# Fitting a helical minibinder to a cuticle protein

The site on larval cuticle protein III/IV from Drosophila miranda poses a mixed chemical problem. Its strands display aromatic and aliphatic side chains, while the adjoining loops offer acidic groups and exposed backbone. A binder has to cover the greasy surface without stranding the polar groups.

Target sequence: NENAEVKELVNEVNPDGFKTVVSLSDGSASQASGDVHGNIDGVFEWVSPEGVHVRVAYKADENGYQPSSDLLPVAPPIPEAILKSLAWIEAHPSKE

Starting binder, 64 residues with two helices: SLELKRRWLRRIRRAMEEAEEFLRNNSGPGAEIHRRGLRFLRIMAEALEEEIEEEEAEEAAKNQ

Backbone model:
Amino acid sequence: NENAEVKELVNEVNPDGFKTVVSLSDGSASQASGDVHGNIDGVFEWVSPEGVHVRVAYKADENGYQPSSDLLPVAPPIPEAILKSLAWIEAHPSKE
Amino acid sequence: SLELKRRWLRRIRRAMEEAEEFLRNNSGPGAEIHRRGLRFLRIMAEALEEEIEEEEAEEAAKNQ
Repeated sequence: NENAEVKELVNEVNPDGFKTVVSLSDGSASQASGDVHGNIDGVFEWVSPEGVHVRVAYKADENGYQPSSDLLPVAPPIPEAILKSLAWIEAHPSKE
Repeated sequence: SLELKRRWLRRIRRAMEEAEEFLRNNSGPGAEIHRRGLRFLRIMAEALEEEIEEEEAEEAAKNQ
């Protein structure tokens, strides 16, 4: 929610890119990276009041802001082990 | 370079403006997505602004 406090903020800025990771006190999080051309790709994540994990991917480039939901919770109930596998698939980009 | 960092910041700020415009016109499920995204975009913008400000100060000190 909007009242959540920033729990973690990592901002790495390099000559060929940047990467930002943000975690809020309510468990929501974001990752973003920029490339040498000025394009930005990112993800916002949170858990709905119903316990559904929501993940929204987005791009910000010369064409503007383009959010999309590339990894949606499946409409049928998802076993906990599968939810962990889906979170793993979203695994943070390695530190490369 | 400072120019690349400024371009990243411009892209983030444009994303914020587009999210704000969406929120002015919509209240459905997309509103929550944009509201939460806007919070994160603002945090990223502020972090990058700080980085740019520090680099500008360093460049000014070295060139002056």

Every structure and effect described here comes from computational prediction, not measurement. Mutations are in the binder, and each mutant is built on the template, the best design so far.

## 1. p.Arg14Tyr/p.Glu18Ser/p.Arg36Met

Predicted target engagement is reduced relative to the starting template. In helix 1, Tyr14 and Ser18 give up hydrogen bonds to the backbone of target Glu62 and Tyr65, respectively. In helix 2, Met36 stays against target Trp46 but cannot keep arginine's salt bridge to Asp26. Any of these polar losses could be responsible.

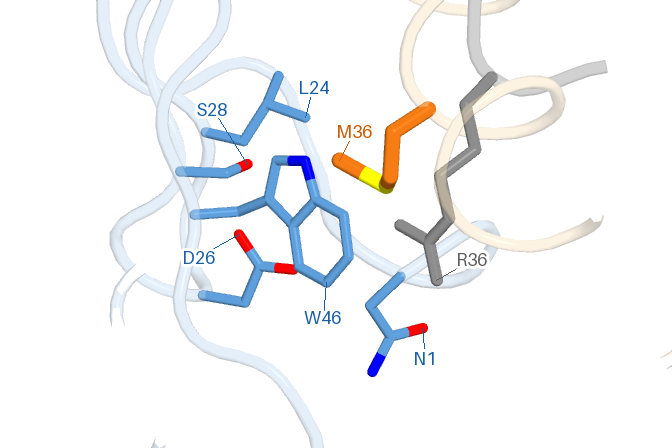
Close-up of p.Arg36Met, old side chain gray and new orange, with target residues including Asp26 and Trp46 in blue. These views use one predicted model apiece and draw its polar contacts as dashes; the text counts only contacts that most of the models share.

## 2. p.Ala15Phe/p.Glu32Met/p.Arg35His

These mutations hurt modelled binding. Ala15 in helix 1 meets only target Tyr65, whereas phenylalanine also reaches Phe44 and Tyr58. However, binder Arg14 and Glu18 lose their hydrogen bonds to target backbone, suggesting that the ring displaces its helix. Positions 32 and 35 lose contacts that were already marginal.

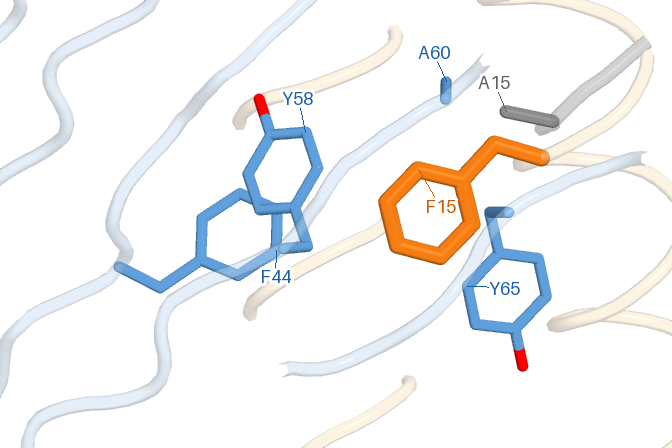
The p.Ala15Phe site with target Phe44, Tyr58, Ala60 and Tyr65.

## 3. p.Ile33Leu/p.Arg39Trp/p.Phe40His

The expected effect on affinity is detrimental. Along helix 2, Leu33 adds contact with target Phe44, while Trp39 forfeits a hydrogen bond to the backbone of target Ala4. His40 keeps most of phenylalanine's neighbours and bonds to target Ser30, but a polar ring may suit the nonpolar Val22, Leu24 and Phe44 there less well.

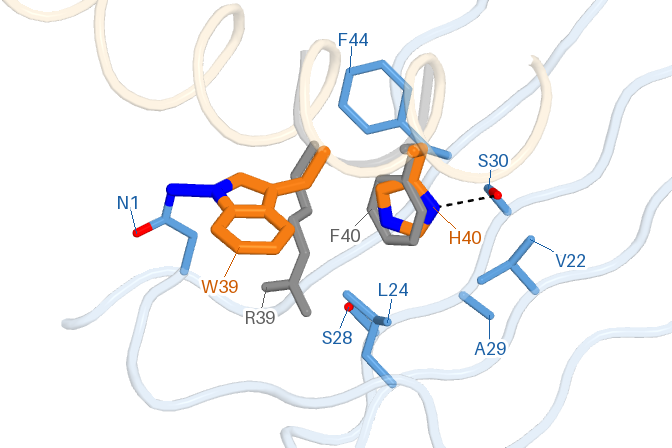
Mutations p.Phe40His/p.Arg39Trp with target Asn1, Val22, Leu24, Ser30 and Phe44.

## 4. p.Lys5Tyr/p.Gly30Val/p.His34Tyr

The change seems to help predicted binding greatly, and this mutant becomes the template. Tyr5 retains lysine's contact with target Val13 and extends to Asn14. Val30 reaches target Leu72, where glycine had no stable partner. Tyr34 settles against target Tyr65 and Pro67, which histidine only grazed. Each plausibly buries more surface, though their contributions cannot be separated.

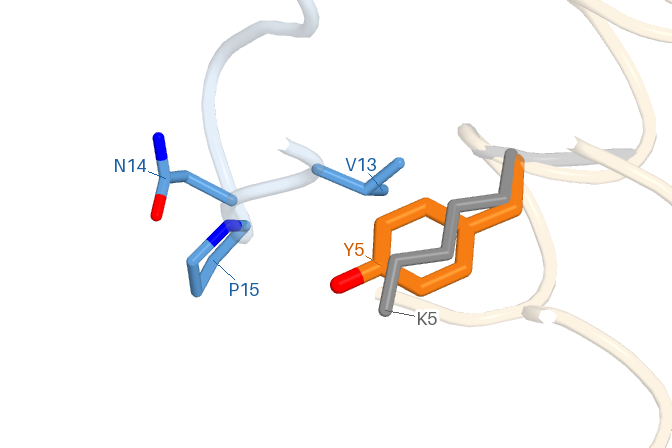
The p.Lys5Tyr site with target Val13, Asn14 and Pro15.

## 5. p.Ala15Gly/p.Arg39Met/p.Glu51Ala

This set is computed to underperform the template by a wide margin. Gly15 nearly loses target Tyr65, and glycine generally destabilizes helices. Met39 trades hydrogen bonds to the backbone of target Asn1, Glu2 and Ala4 for contact with Leu24. Ala51 still meets target Val13, as glutamate did.

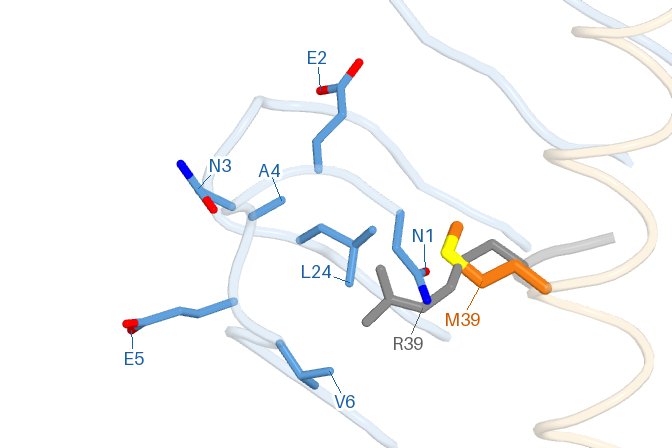
The p.Arg39Met site with target Asn1, Glu2, Ala4 and Leu24.

## 6. p.Tyr5Phe/p.Val30Leu/p.Met44Thr

The prediction is that these mutations impair binding. Phe5 keeps tyrosine's partners, but Leu30 leaves target Leu72 for Ala81, Ile82 and Ser85. In helix 2, Met44 spans target Phe18, Thr20 and Ala32, while threonine reaches only Phe18. A short, polar side chain may leave this patch underfilled.

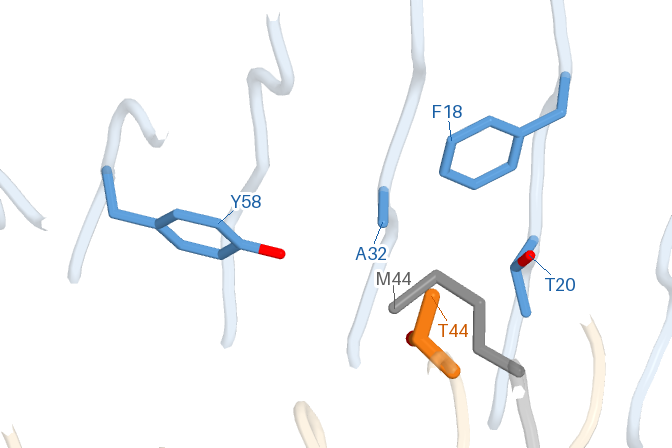
The p.Met44Thr site with target Phe18, Thr20, Ala32 and Tyr58.

## 7. p.Trp8Gln/p.Arg14Ser/p.Ile33Leu

Modelled engagement is sharply reduced, and the binder can no longer be placed reliably. In the template, Trp8 lies across target Gly17, Gly34 and Gly38, touches Phe18 and Ile40, and bonds to the Asp35 backbone. Glycines leave room for a broad ring, which glutamine probably cannot replace. Tryptophan loss is the leading suspect, although binder Arg14 and Ile33 also held contacts.

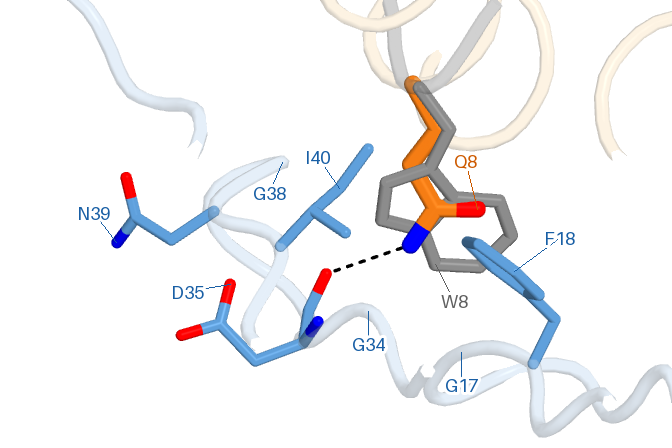
The p.Trp8Gln site with target Gly17, Phe18, Gly34, Asp35, Gly38 and Ile40.

## 8. p.Ala19Phe/p.Glu32Ile/p.Arg39Leu

This combination hurts computed binding badly. Phe19 and Ile32 firm up faint contacts with target Tyr65 and Trp46, respectively. Leu39 cannot hydrogen-bond to the target's N-terminal backbone, and binder Ile33 slips off target Val56. The added nonpolar contact apparently fails to compensate.

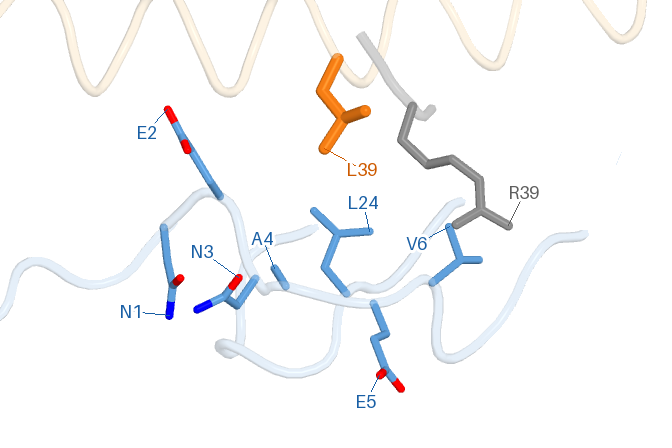
The p.Arg39Leu site with target Asn1 through Val6 and Leu24.

## 9. p.Arg39Leu/p.Ile43Val/p.Met44Gln

The effect on predicted affinity is unfavorable. Leu39 again drops the backbone hydrogen bonds, while Val43 preserves contact with target Val6 and Val22. Gln44 bonds to target Tyr58 but leaves Thr20 and Ala32, and that bond may not repay the cost of burying an amide.

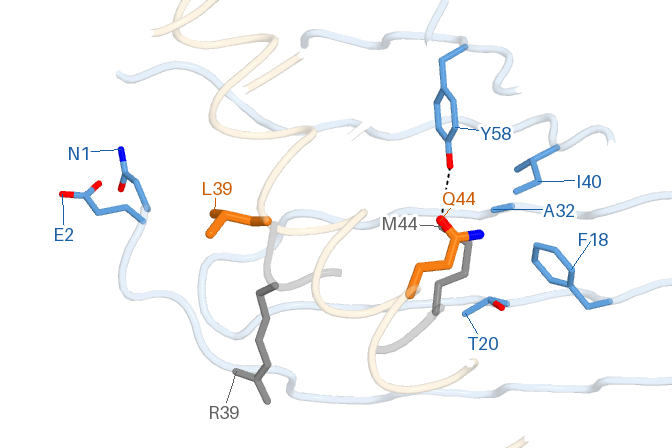
Mutations p.Met44Gln/p.Arg39Leu with target Glu2, Phe18, Thr20, Ala32 and Tyr58.

## 10. p.Ala19Ser/p.Ile33Val/p.Ala47Leu

The change seems to help modelled binding slightly, and all three mutations enter the template. Ser19 remains at the fringe of target Tyr65, and Val33 keeps isoleucine's target partners Trp46, Val56, Leu71 and Leu72. Farther along helix 2, Leu47 retains target Asn11 and adds Leu9, a possible source of the gain.

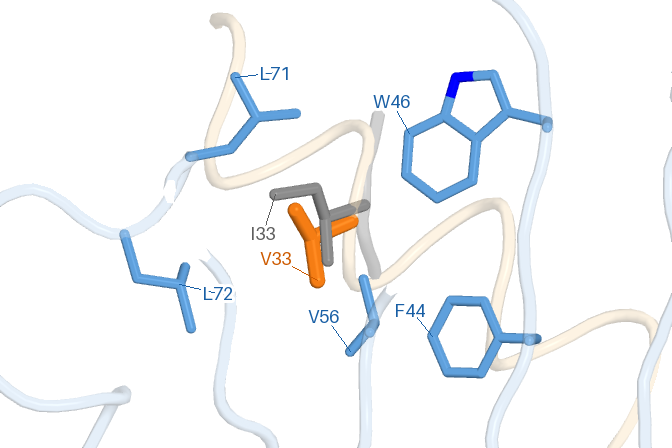
The p.Ile33Val site with target Phe44, Trp46, Val56, Leu71 and Leu72.

## 11. p.Ala15Gly/p.Phe22Ala/p.Arg39Met

This set roughly matches the template in prediction and is not carried forward. Gly15 withdraws from target Tyr65, Met39 loses its backbone partners, and position 22 has no lasting contact either way. Mutant 5 shares p.Ala15Gly/p.Arg39Met, so that pair is not always costly. The template and third mutation differ, and new contacts appear with target Lys95 and Glu96, but the contacts do not settle the discrepancy.

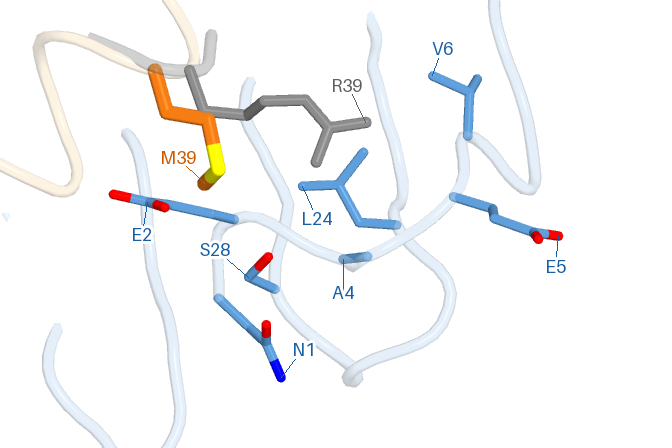
The p.Arg39Met site with target Asn1, Ala4, Leu24 and Ser28.

## 12. p.Leu48Met

This mutation is predicted to improve binding slightly and joins the template. Leu48, late in helix 2, only brushes target Val13, whereas methionine rests against both Val13 and Phe18. As the sole mutation it earns the credit, probably through its longer, flexible reach.

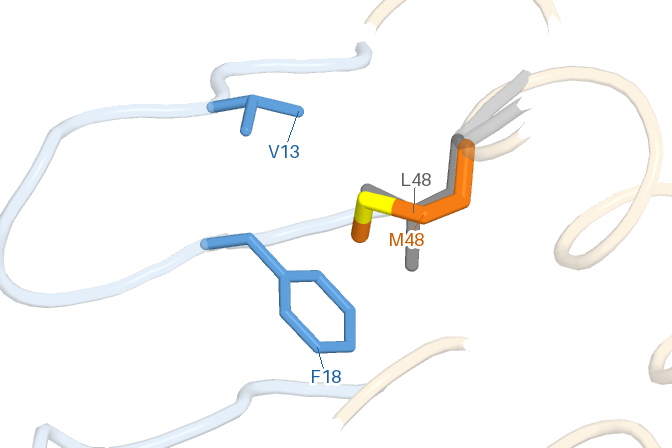
The p.Leu48Met site with target Val13 and Phe18.

## 13. p.Arg11Tyr/p.Glu32Gly/p.Phe40Thr

Expected engagement falls far below the template's. In helix 1, Tyr11 preserves arginine's packing but loses hydrogen bonds to target Asn39 and the backbone of His37 and Gly38. Thr40 keeps only target Ser30 from phenylalanine's broad footprint, and Gly32 largely releases target Trp46. Losses on both helices likely contribute.

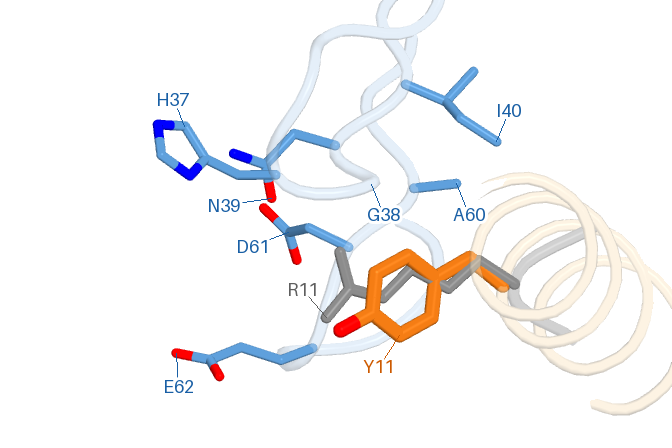
The p.Arg11Tyr site with target His37, Gly38, Asn39 and Glu62.

## 14. p.Arg11His/p.Ser19Trp/p.Ile43Pro

These mutations severely hurt predicted binding. His11 bonds to the backbone of target Gly38 and Glu62 but loses His37 and Asn39. Trp19 gains target Phe44, Tyr58 and Tyr65, while binder Ala15 loses its hold on that last ring. Pro43 abandons target Val22 and, lacking an amide hydrogen, may distort helix 2.

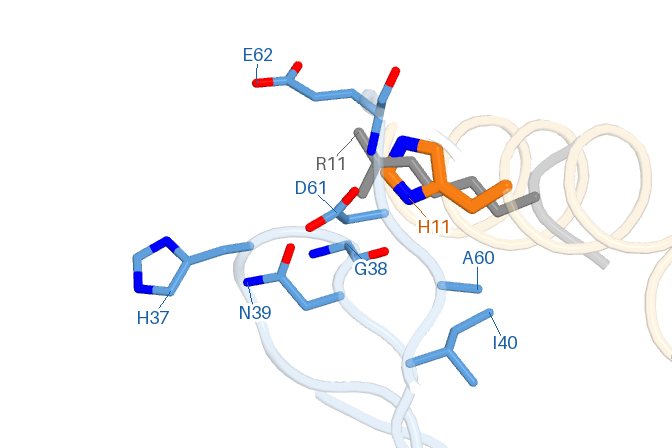
The p.Arg11His site with target His37, Gly38, Asn39 and Glu62.

## What this target wants

Mutant 12 is the best design, with a confidently modelled interface and far better predicted binding than the start. It carries p.Lys5Tyr/p.Ala19Ser/p.Gly30Val/p.Ile33Val/p.His34Tyr/p.Ala47Leu/p.Leu48Met.

Final sequence: SLELYRRWLRRIRRAMEESEEFLRNNSGPVAEVYRRGLRFLRIMAELMEEEIEEEEAEEAAKNQ

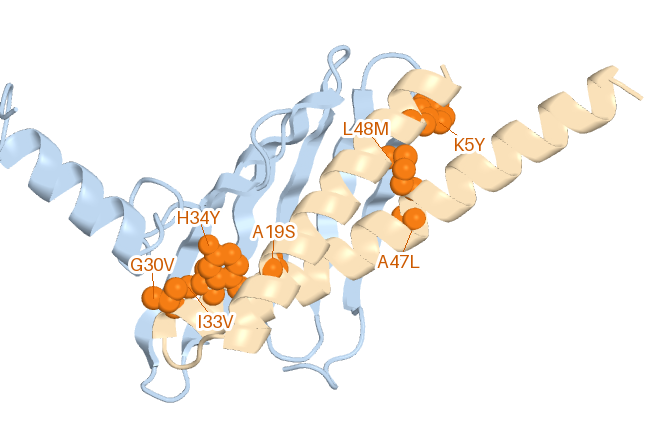
The final complex, target pale blue and binder pale orange, with side chains that differ from the start as orange spheres.

The predictions favor a nonpolar core on the binder: Trp8 over the target's glycine-rich patch, with Phe40 and Met44 on its strands. They also favor extending that coverage with tyrosines at binder positions 5 and 34, valine at 30, and longer nonpolar chains at 47 and 48. Only the preference at 48 is tested alone.

Around this core, the favored designs keep binder Arg11, Arg14 and Glu18 bonded to target backbone, and binder Arg36 paired with target Asp26. Binder Arg39 is reasonable to retain, though replaceable in at least one setting.

The predictions disfavor sets that put smaller or polar residues at binder positions 8, 40 or 44, bulky rings at 15 or 19, or proline within helix 2. New contacts often fail to pay when established ones are lost alongside them.